Side-chain edits in a minibinder against glycine cleavage system H protein

The target was the glycine cleavage system H protein from a Planctomycetota bacterium.

Target sequence: MSTGTIKFTESHNWINLKRKFVTLGVTEFLLNEMGNLISISLPKVGDEIVSGIAYGEIESMNELRDLVVPIDGEVIKTNMDLYTSLRKLQNDPYEEGWFAKVRILEPEKLDRLMDETEYIAYTKSLKKKRKK

Starting binder sequence: DKELERLERRLRKVIKAAIKIMKKFGLNEEVELMKEIREMVDNGELSKDEIRELMRILAKMIIELRKQQ

Structure prediction before any mutation:
Amino acid sequence: MSTGTIKFTESHNWINLKRKFVTLGVTEFLLNEMGNLISISLPKVGDEIVSGIAYGEIESMNELRDLVVPIDGEVIKTNMDLYTSLRKLQNDPYEEGWFAKVRILEPEKLDRLMDETEYIAYTKSLKKKRKK
Amino acid sequence: DKELERLERRLRKVIKAAIKIMKKFGLNEEVELMKEIREMVDNGELSKDEIRELMRILAKMIIELRKQQ
């Protein structure tokens, strides 16, 4: 059960802020689009997260997706269970499926990100777009 | 080795970002060093541990330089 403030990016990452720490993951929407996952690559404890630069990767049969967030910080914990059980991510992306915990440098920068209501509207807009 | 390839991909992205900000600050010698490191990545000359350490060093530098803008 999350007690923090959750925010979302256009790249389908969720960020759950609790004081000066964030937990990172990806949304169910992204996982449904990707299908069955093959692998994941996560940062190690001590790594720096740099805004706009991939901190990891997630791969399915159909695609490889970079993991990007608009925050700077230091990784303090990584969910190593995902390397042996991607099922946790697929079945429970917001709880057991977390990726990393990060000491964030500027938590106020999260204020400009989408909340859940805005994110849901964003995903609906994506489904309405047509190509051919 | 998929992990090595993924680390090399990420280091290339970090190097690109480093060069961009270093140019803004006129850090020409550092830009040339970044180009040398990029060549080493392209030639497969770096281990996983070396790549991780370089990414940590460069990430801290990028964050610090961005604060000075």

All structures and effects on binding described here were computed, and none was measured.

The first variant was Lys60Asn, in binder helix 3, where the lysine lay against target Glu48. Predicted affinity decreased. The asparagine still touched Glu48, so the loss may have come from removing a long, positive side chain beside an acidic one.

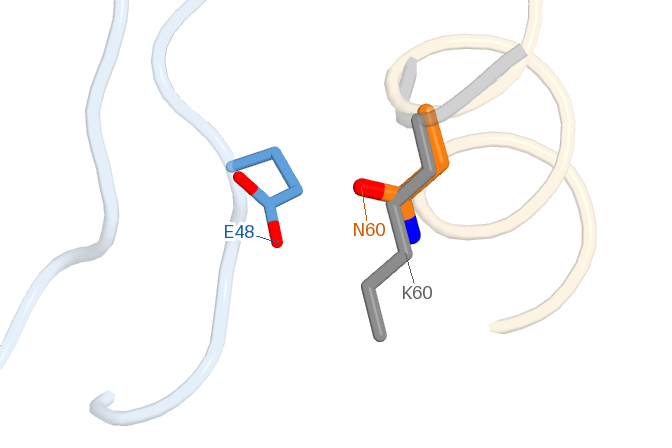
Lys60Asn beside target Glu48, with the old side chain in gray, the new one in orange and target residues in blue. Dashes in these pictures mark polar contacts in a single prediction; only those that persist from model to model count as bonds in the text.

Ala17Val enlarged a helix 1 residue that rested on target Ile53. This was a poorer predicted binder, and it could not be placed reliably on the target. A branched side chain may have been too bulky for the space against Ile53.

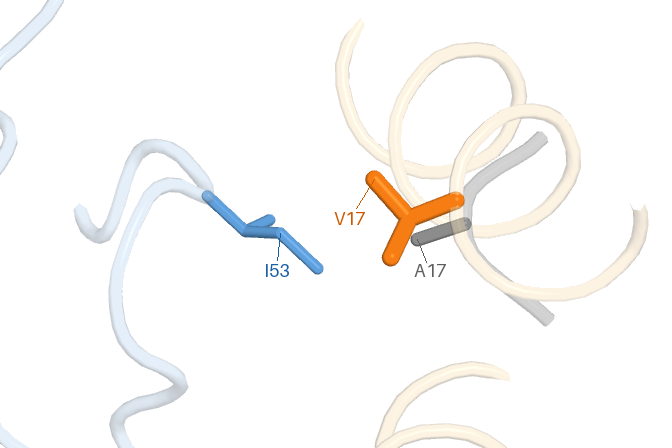
Ala17Val with target Ile53.

Asn28Asp added a negative charge in helix 2, at a position with no consistent target contact. Predicted affinity was essentially unchanged. The aspartate also stayed out of the interface, which probably explained the indifference, and the edit was not kept.

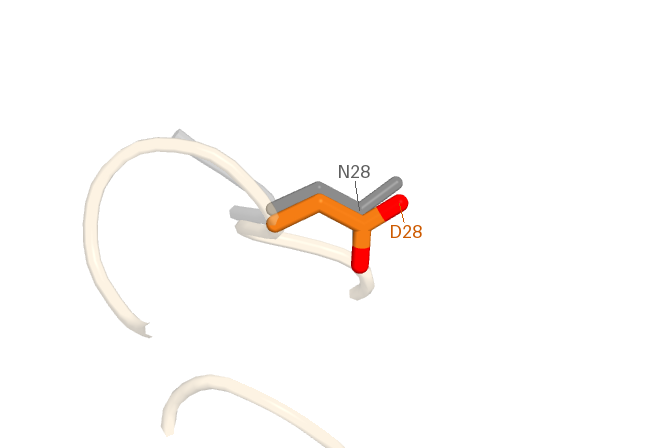
Asn28Asp, with no target residue near enough to draw.

Arg9His + Ile63Tyr changed two helices at once. In helix 1, Arg9 formed salt bridges with target Glu57 and Asp66, while in helix 3, Ile63 sat against target Val50 and Asp72. The modelled interaction got weaker. The binder shifted, leaving His9 without a steady partner and Tyr63 against target Glu48, Gly73 and Leu105. Binder Arg10 took over the bridges to Glu57 and Asp66, and binder Arg6 met target Leu64 while losing its bonds to Ser39 and Glu59 and its packing against Glu57. Either the lost charge or the larger ring could have been responsible.

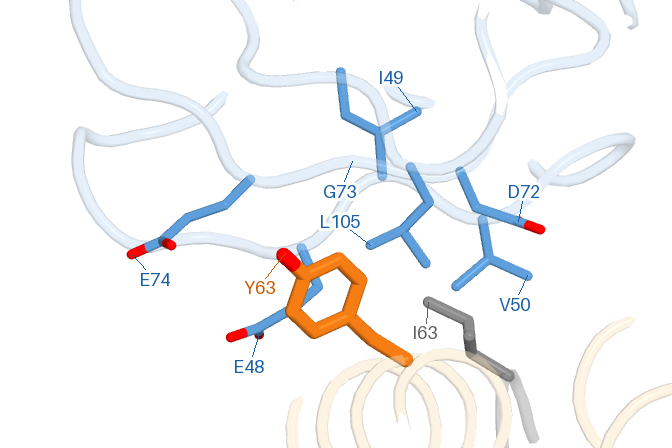
Ile63Tyr among target residues including Glu48, Val50, Asp72, Gly73 and Leu105.

Lys2Arg altered a residue at the start of helix 1 that only grazed target Glu59. The variant was about level with the starting design by the score. Arginine formed a salt bridge with Glu59, but a pair at a helix end, probably exposed to water, may have been worth little. Lysine was retained.

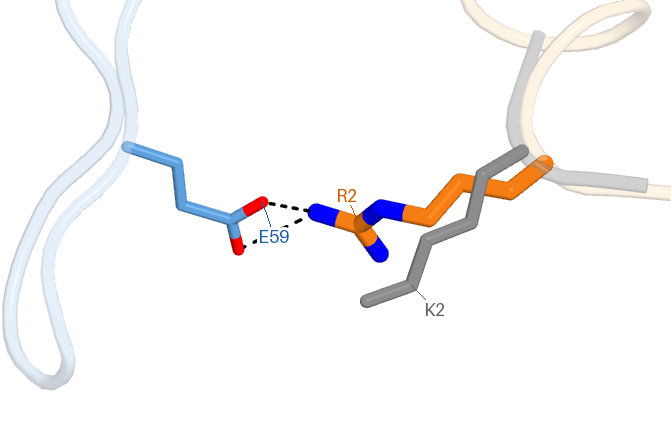
Lys2Arg with target Glu59.

Arg9Trp + Arg56Lys replaced the arginine paired with target Glu57 and Asp66 and a helix 3 arginine paired with target Asp47. Predicted affinity decreased sharply, and no dependable binding arrangement emerged. Tryptophan cannot form salt bridges, and lysine offers fewer hydrogen bonds than arginine, so both edits could have contributed.

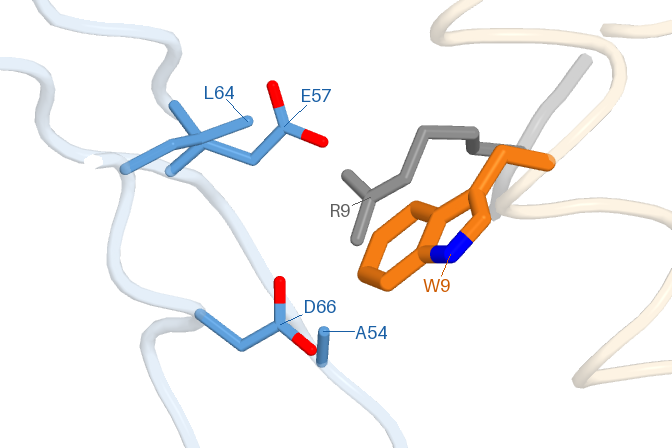
Arg9Trp with target Ala54, Glu57, Leu64 and Asp66.

Next came Arg10Glu + Arg52Asn. Arg10, in helix 1, hydrogen-bonded to target Ser41, and Arg52, in helix 3, lay against the similarly charged target Lys44. The result was a much poorer predicted binder whose position on the target was uncertain. A glutamate near target Glu57 might have been repelled, although its effect could not be separated from that of Arg52Asn.

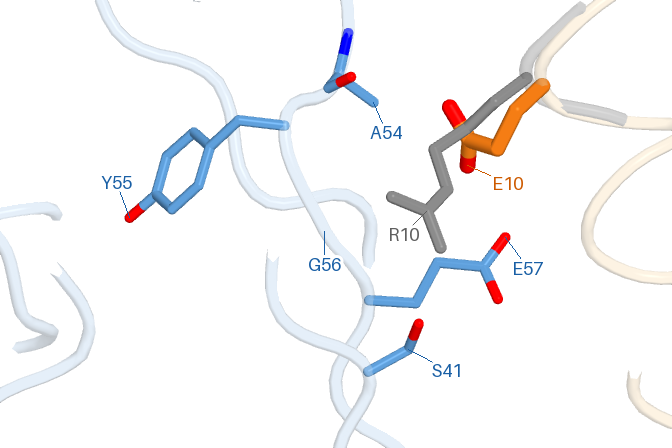
Arg10Glu with target Ser41, Ala54, Tyr55, Gly56 and Glu57.

In Arg6Tyr + Ala59Arg, the helix 1 arginine had hydrogen-bonded to target Ser39 and bridged to Glu57 and Glu59, while the helix 3 alanine had touched target Glu48. The modelled interaction got far weaker, with no trustworthy geometry to inspect. Lost polar contacts at binder position 6 and crowding at position 59 were both plausible causes.

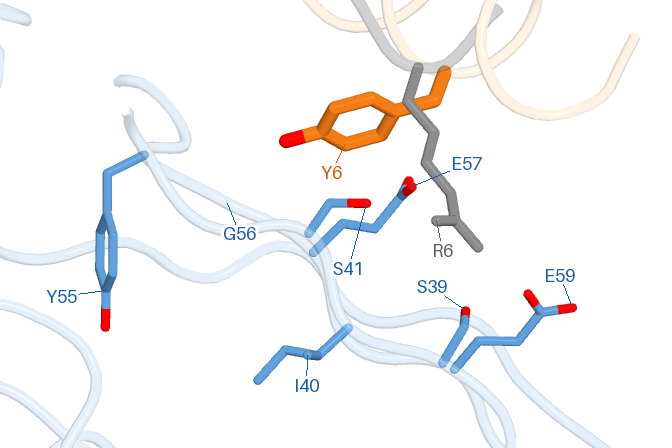
Arg6Tyr near target residues including Ser39, Ser41, Glu57 and Glu59.

Arg10His + Ile63Leu exchanged the arginine bonded to target Ser41 and the isoleucine lying on target Val50 and Asp72. This variant was far inferior by the score and could not be docked with confidence. Histidine is shorter than arginine and mostly neutral, and leucine branches differently from isoleucine, so either might have spoiled the fit.

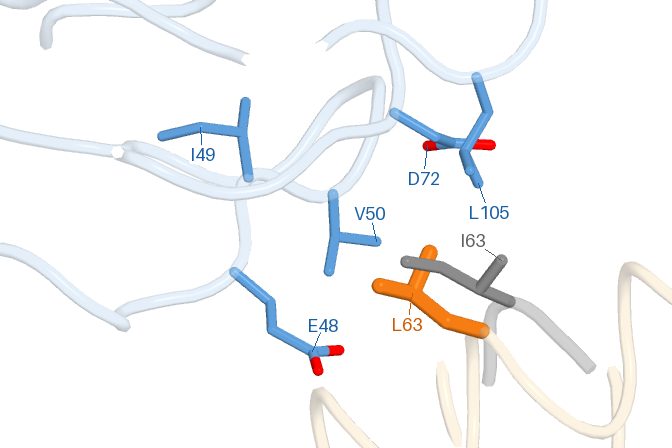
Ile63Leu with target Glu48, Ile49, Val50, Asp72 and Leu105.

Arg9Lys, made alone, kept a positive charge at the position that bridged to target Glu57 and Asp66. Predicted affinity decreased, and the binder's placement became unreliable. Charge alone was apparently not enough: arginine's longer reach and broad guanidinium group probably suited this acidic patch better.

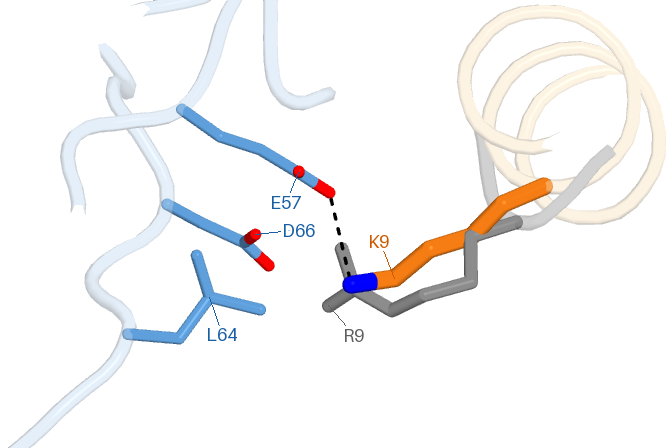
Arg9Lys with target Glu57, Leu64 and Asp66.

Arg52His, again made on the starting design, replaced the arginine that lay against target Lys44. This was a better predicted binder and became the best design so far. His52 still touched Lys44 and added a hydrogen bond to target Asp47. Binder Asp49 gained a salt bridge to Lys44, and binder Arg10 and Arg56 settled against target Tyr55 and Gly46, respectively. A mostly neutral ring likely relieved the repulsion between positive charges while preserving contact.

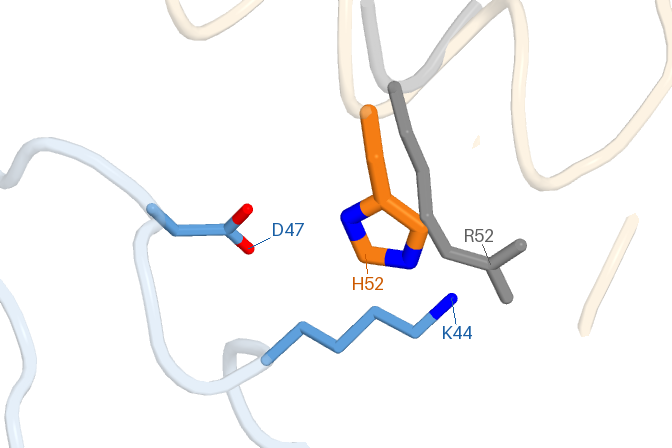
Arg52His with target Lys44 and Asp47.

With His52 carried forward, Met55Arg changed a helix 3 residue that had no regular contact with the target. Predicted affinity decreased greatly. Arg55 formed a salt bridge with target Asp47, but the recently gained contacts of binder Arg10, Asp49 and Arg56 disappeared. The added arginine may have disturbed how the helices sat, costing more than its bridge was worth.

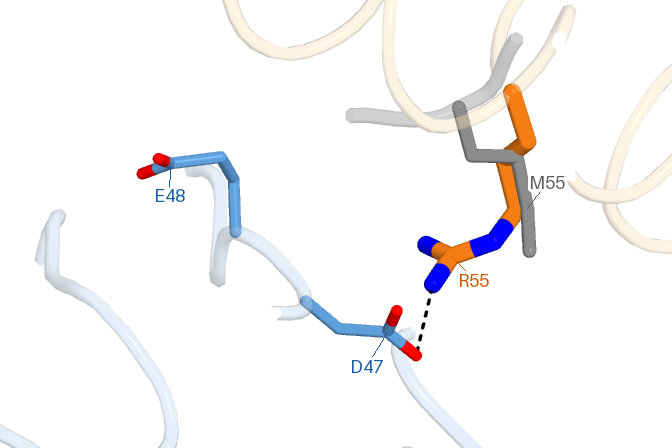
Met55Arg with target Asp47 and Glu48.

Val14Thr + Met55Arg combined that same methionine edit with a change to a helix 1 valine that just brushed target Ile53. The modelled interaction was much weaker than in the best design so far. Thr14 remained in marginal contact with Ile53, and Arg55 hydrogen-bonded to the backbone of target Glu48. Binder Asp49 and Arg56 again lost hold of target Lys44 and Gly46. Met55Arg was probably sufficient to explain the drop, leaving the effect of threonine unknown.

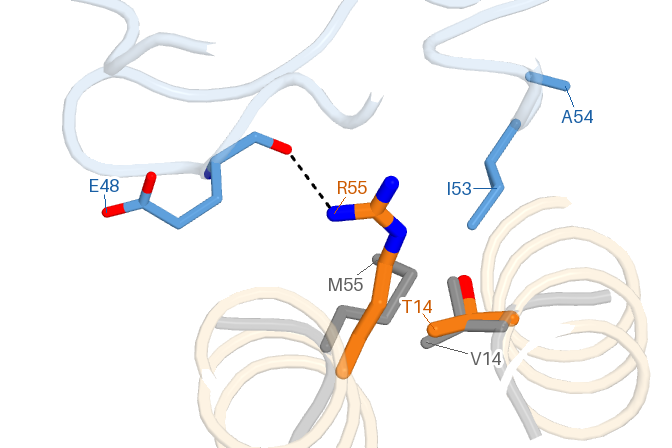
Val14Thr + Met55Arg with target Glu48, Ile53 and Ala54.

Arg6Gln + Glu8Gln removed two opposite charges from helix 1. Arg6 had bridged to target Glu57 and Glu59, hydrogen-bonded to Ser39 and touched Ser41, whereas Glu8 had no lasting target contact. Predicted affinity increased, and both edits joined His52 in the best design so far. Gln6 kept only the contact with Ser41, and Gln8 stayed off the interface. Elsewhere, binder Lys2, Arg9 and Lys13 gained packing against target Ser39, Leu64 and Asp66, respectively. A smaller residue 6 may have let the helix settle, or removing Glu8 may have eased repulsion from the acidic target surface. Neither edit was tested alone.

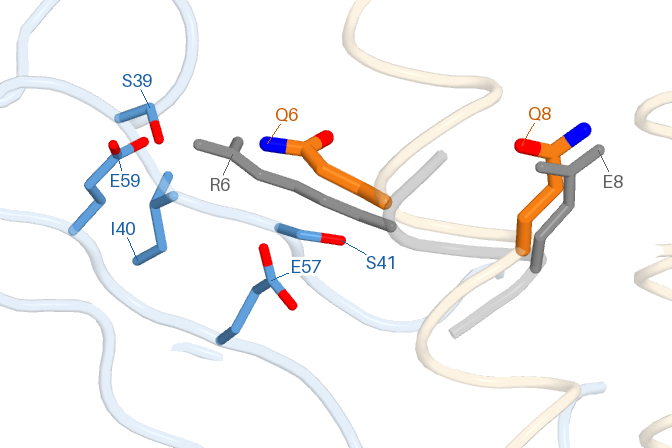
Arg6Gln + Glu8Gln with target Ser39, Ile40, Ser41, Glu57 and Glu59.

Leu11Met + Gln68Leu changed residues in helices 1 and 3, neither in steady contact with the target. The modelled interaction stayed about as strong. Both new side chains also lacked stable partners, which likely explained the result, although binder Gln6 picked up a contact with target Glu57. The edits were not carried forward.

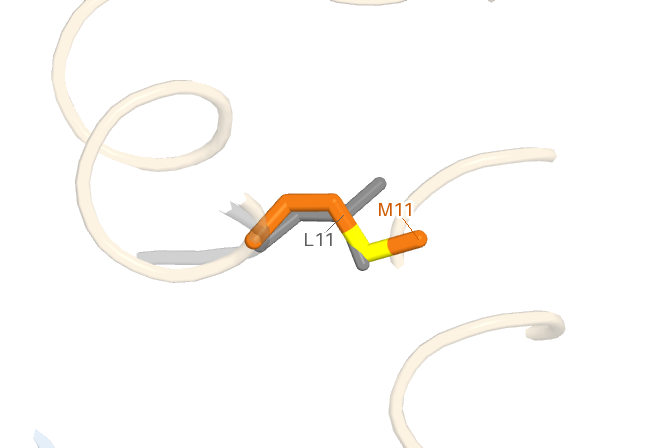
Leu11Met, with no target residue within drawing range.

Asp1Ser + Met55Arg altered the binder's N-terminal residue and the helix 3 methionine, neither of which consistently touched the target. The variant was far inferior by the score. Ser1 found no steady partner, while Arg55 hydrogen-bonded to the backbones of target Glu48 and Ala54. Binder Lys2, Arg10 and Arg56 lost packing against target Ser39, Tyr55 and Asp47, respectively. As in the other Arg55 variants, the arginine seemed to gain its contacts at the expense of existing ones.

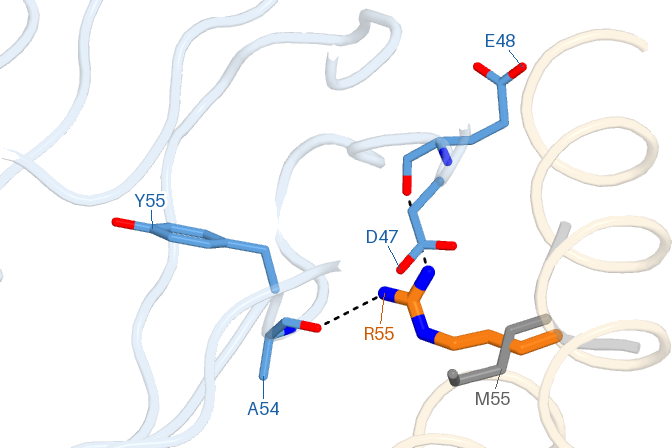
Met55Arg with target Asp47, Glu48, Ala54 and Tyr55.

The best design overall carried Arg6Gln + Glu8Gln + Arg52His and was a far better predicted binder than the start.

Final binder sequence: DKELEQLQRRLRKVIKAAIKIMKKFGLNEEVELMKEIREMVDNGELSKDEIHELMRILAKMIIELRKQQ

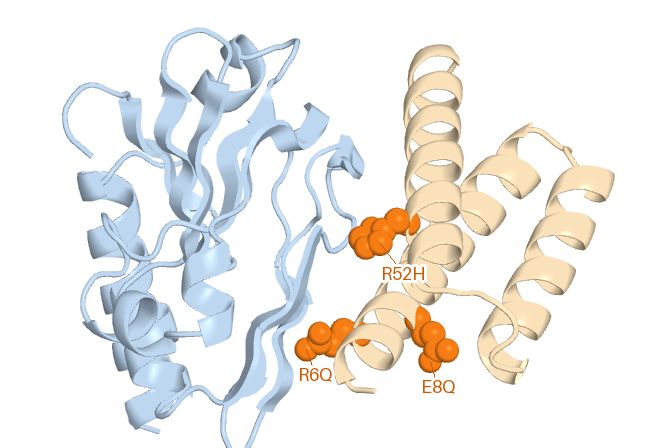
The final complex, with the target in pale blue, the binder in pale orange and the side chains changed from the start as orange spheres.

The predictions favored a binder that met this largely acidic surface with well-placed positive side chains on two helices. On helix 1, Lys2, Arg9 and Lys13 paired with target Glu59, Glu57 and Asp66, with arginine preferred over lysine at position 9. Binder Arg10 lay on target Ala54 and Tyr55 and bonded to the latter's backbone, and a small Ala17 suited target Ile53. Neutral glutamines at binder positions 6 and 8 were favored as a pair.

On helix 3, the predictions favored histidine over arginine at position 52, beside target Lys44, and lysine over asparagine at position 60, beside target Glu48. Binder Asp49 and Arg56 paired with target Lys44 and Asp47, Ala59 rested on target Glu48, Ile63 covered target Val50 and Asp72, and Arg66 bonded to the backbone of target Ser51. The clearest things to avoid were arginine at binder position 55, valine at 17 and replacing Arg9. Edits at binder positions 10, 56, 59 and 63 also fared poorly, but were tested only in pairs. A new salt bridge did not by itself raise predicted affinity, and the favored variants were those that also added packing elsewhere along the interface.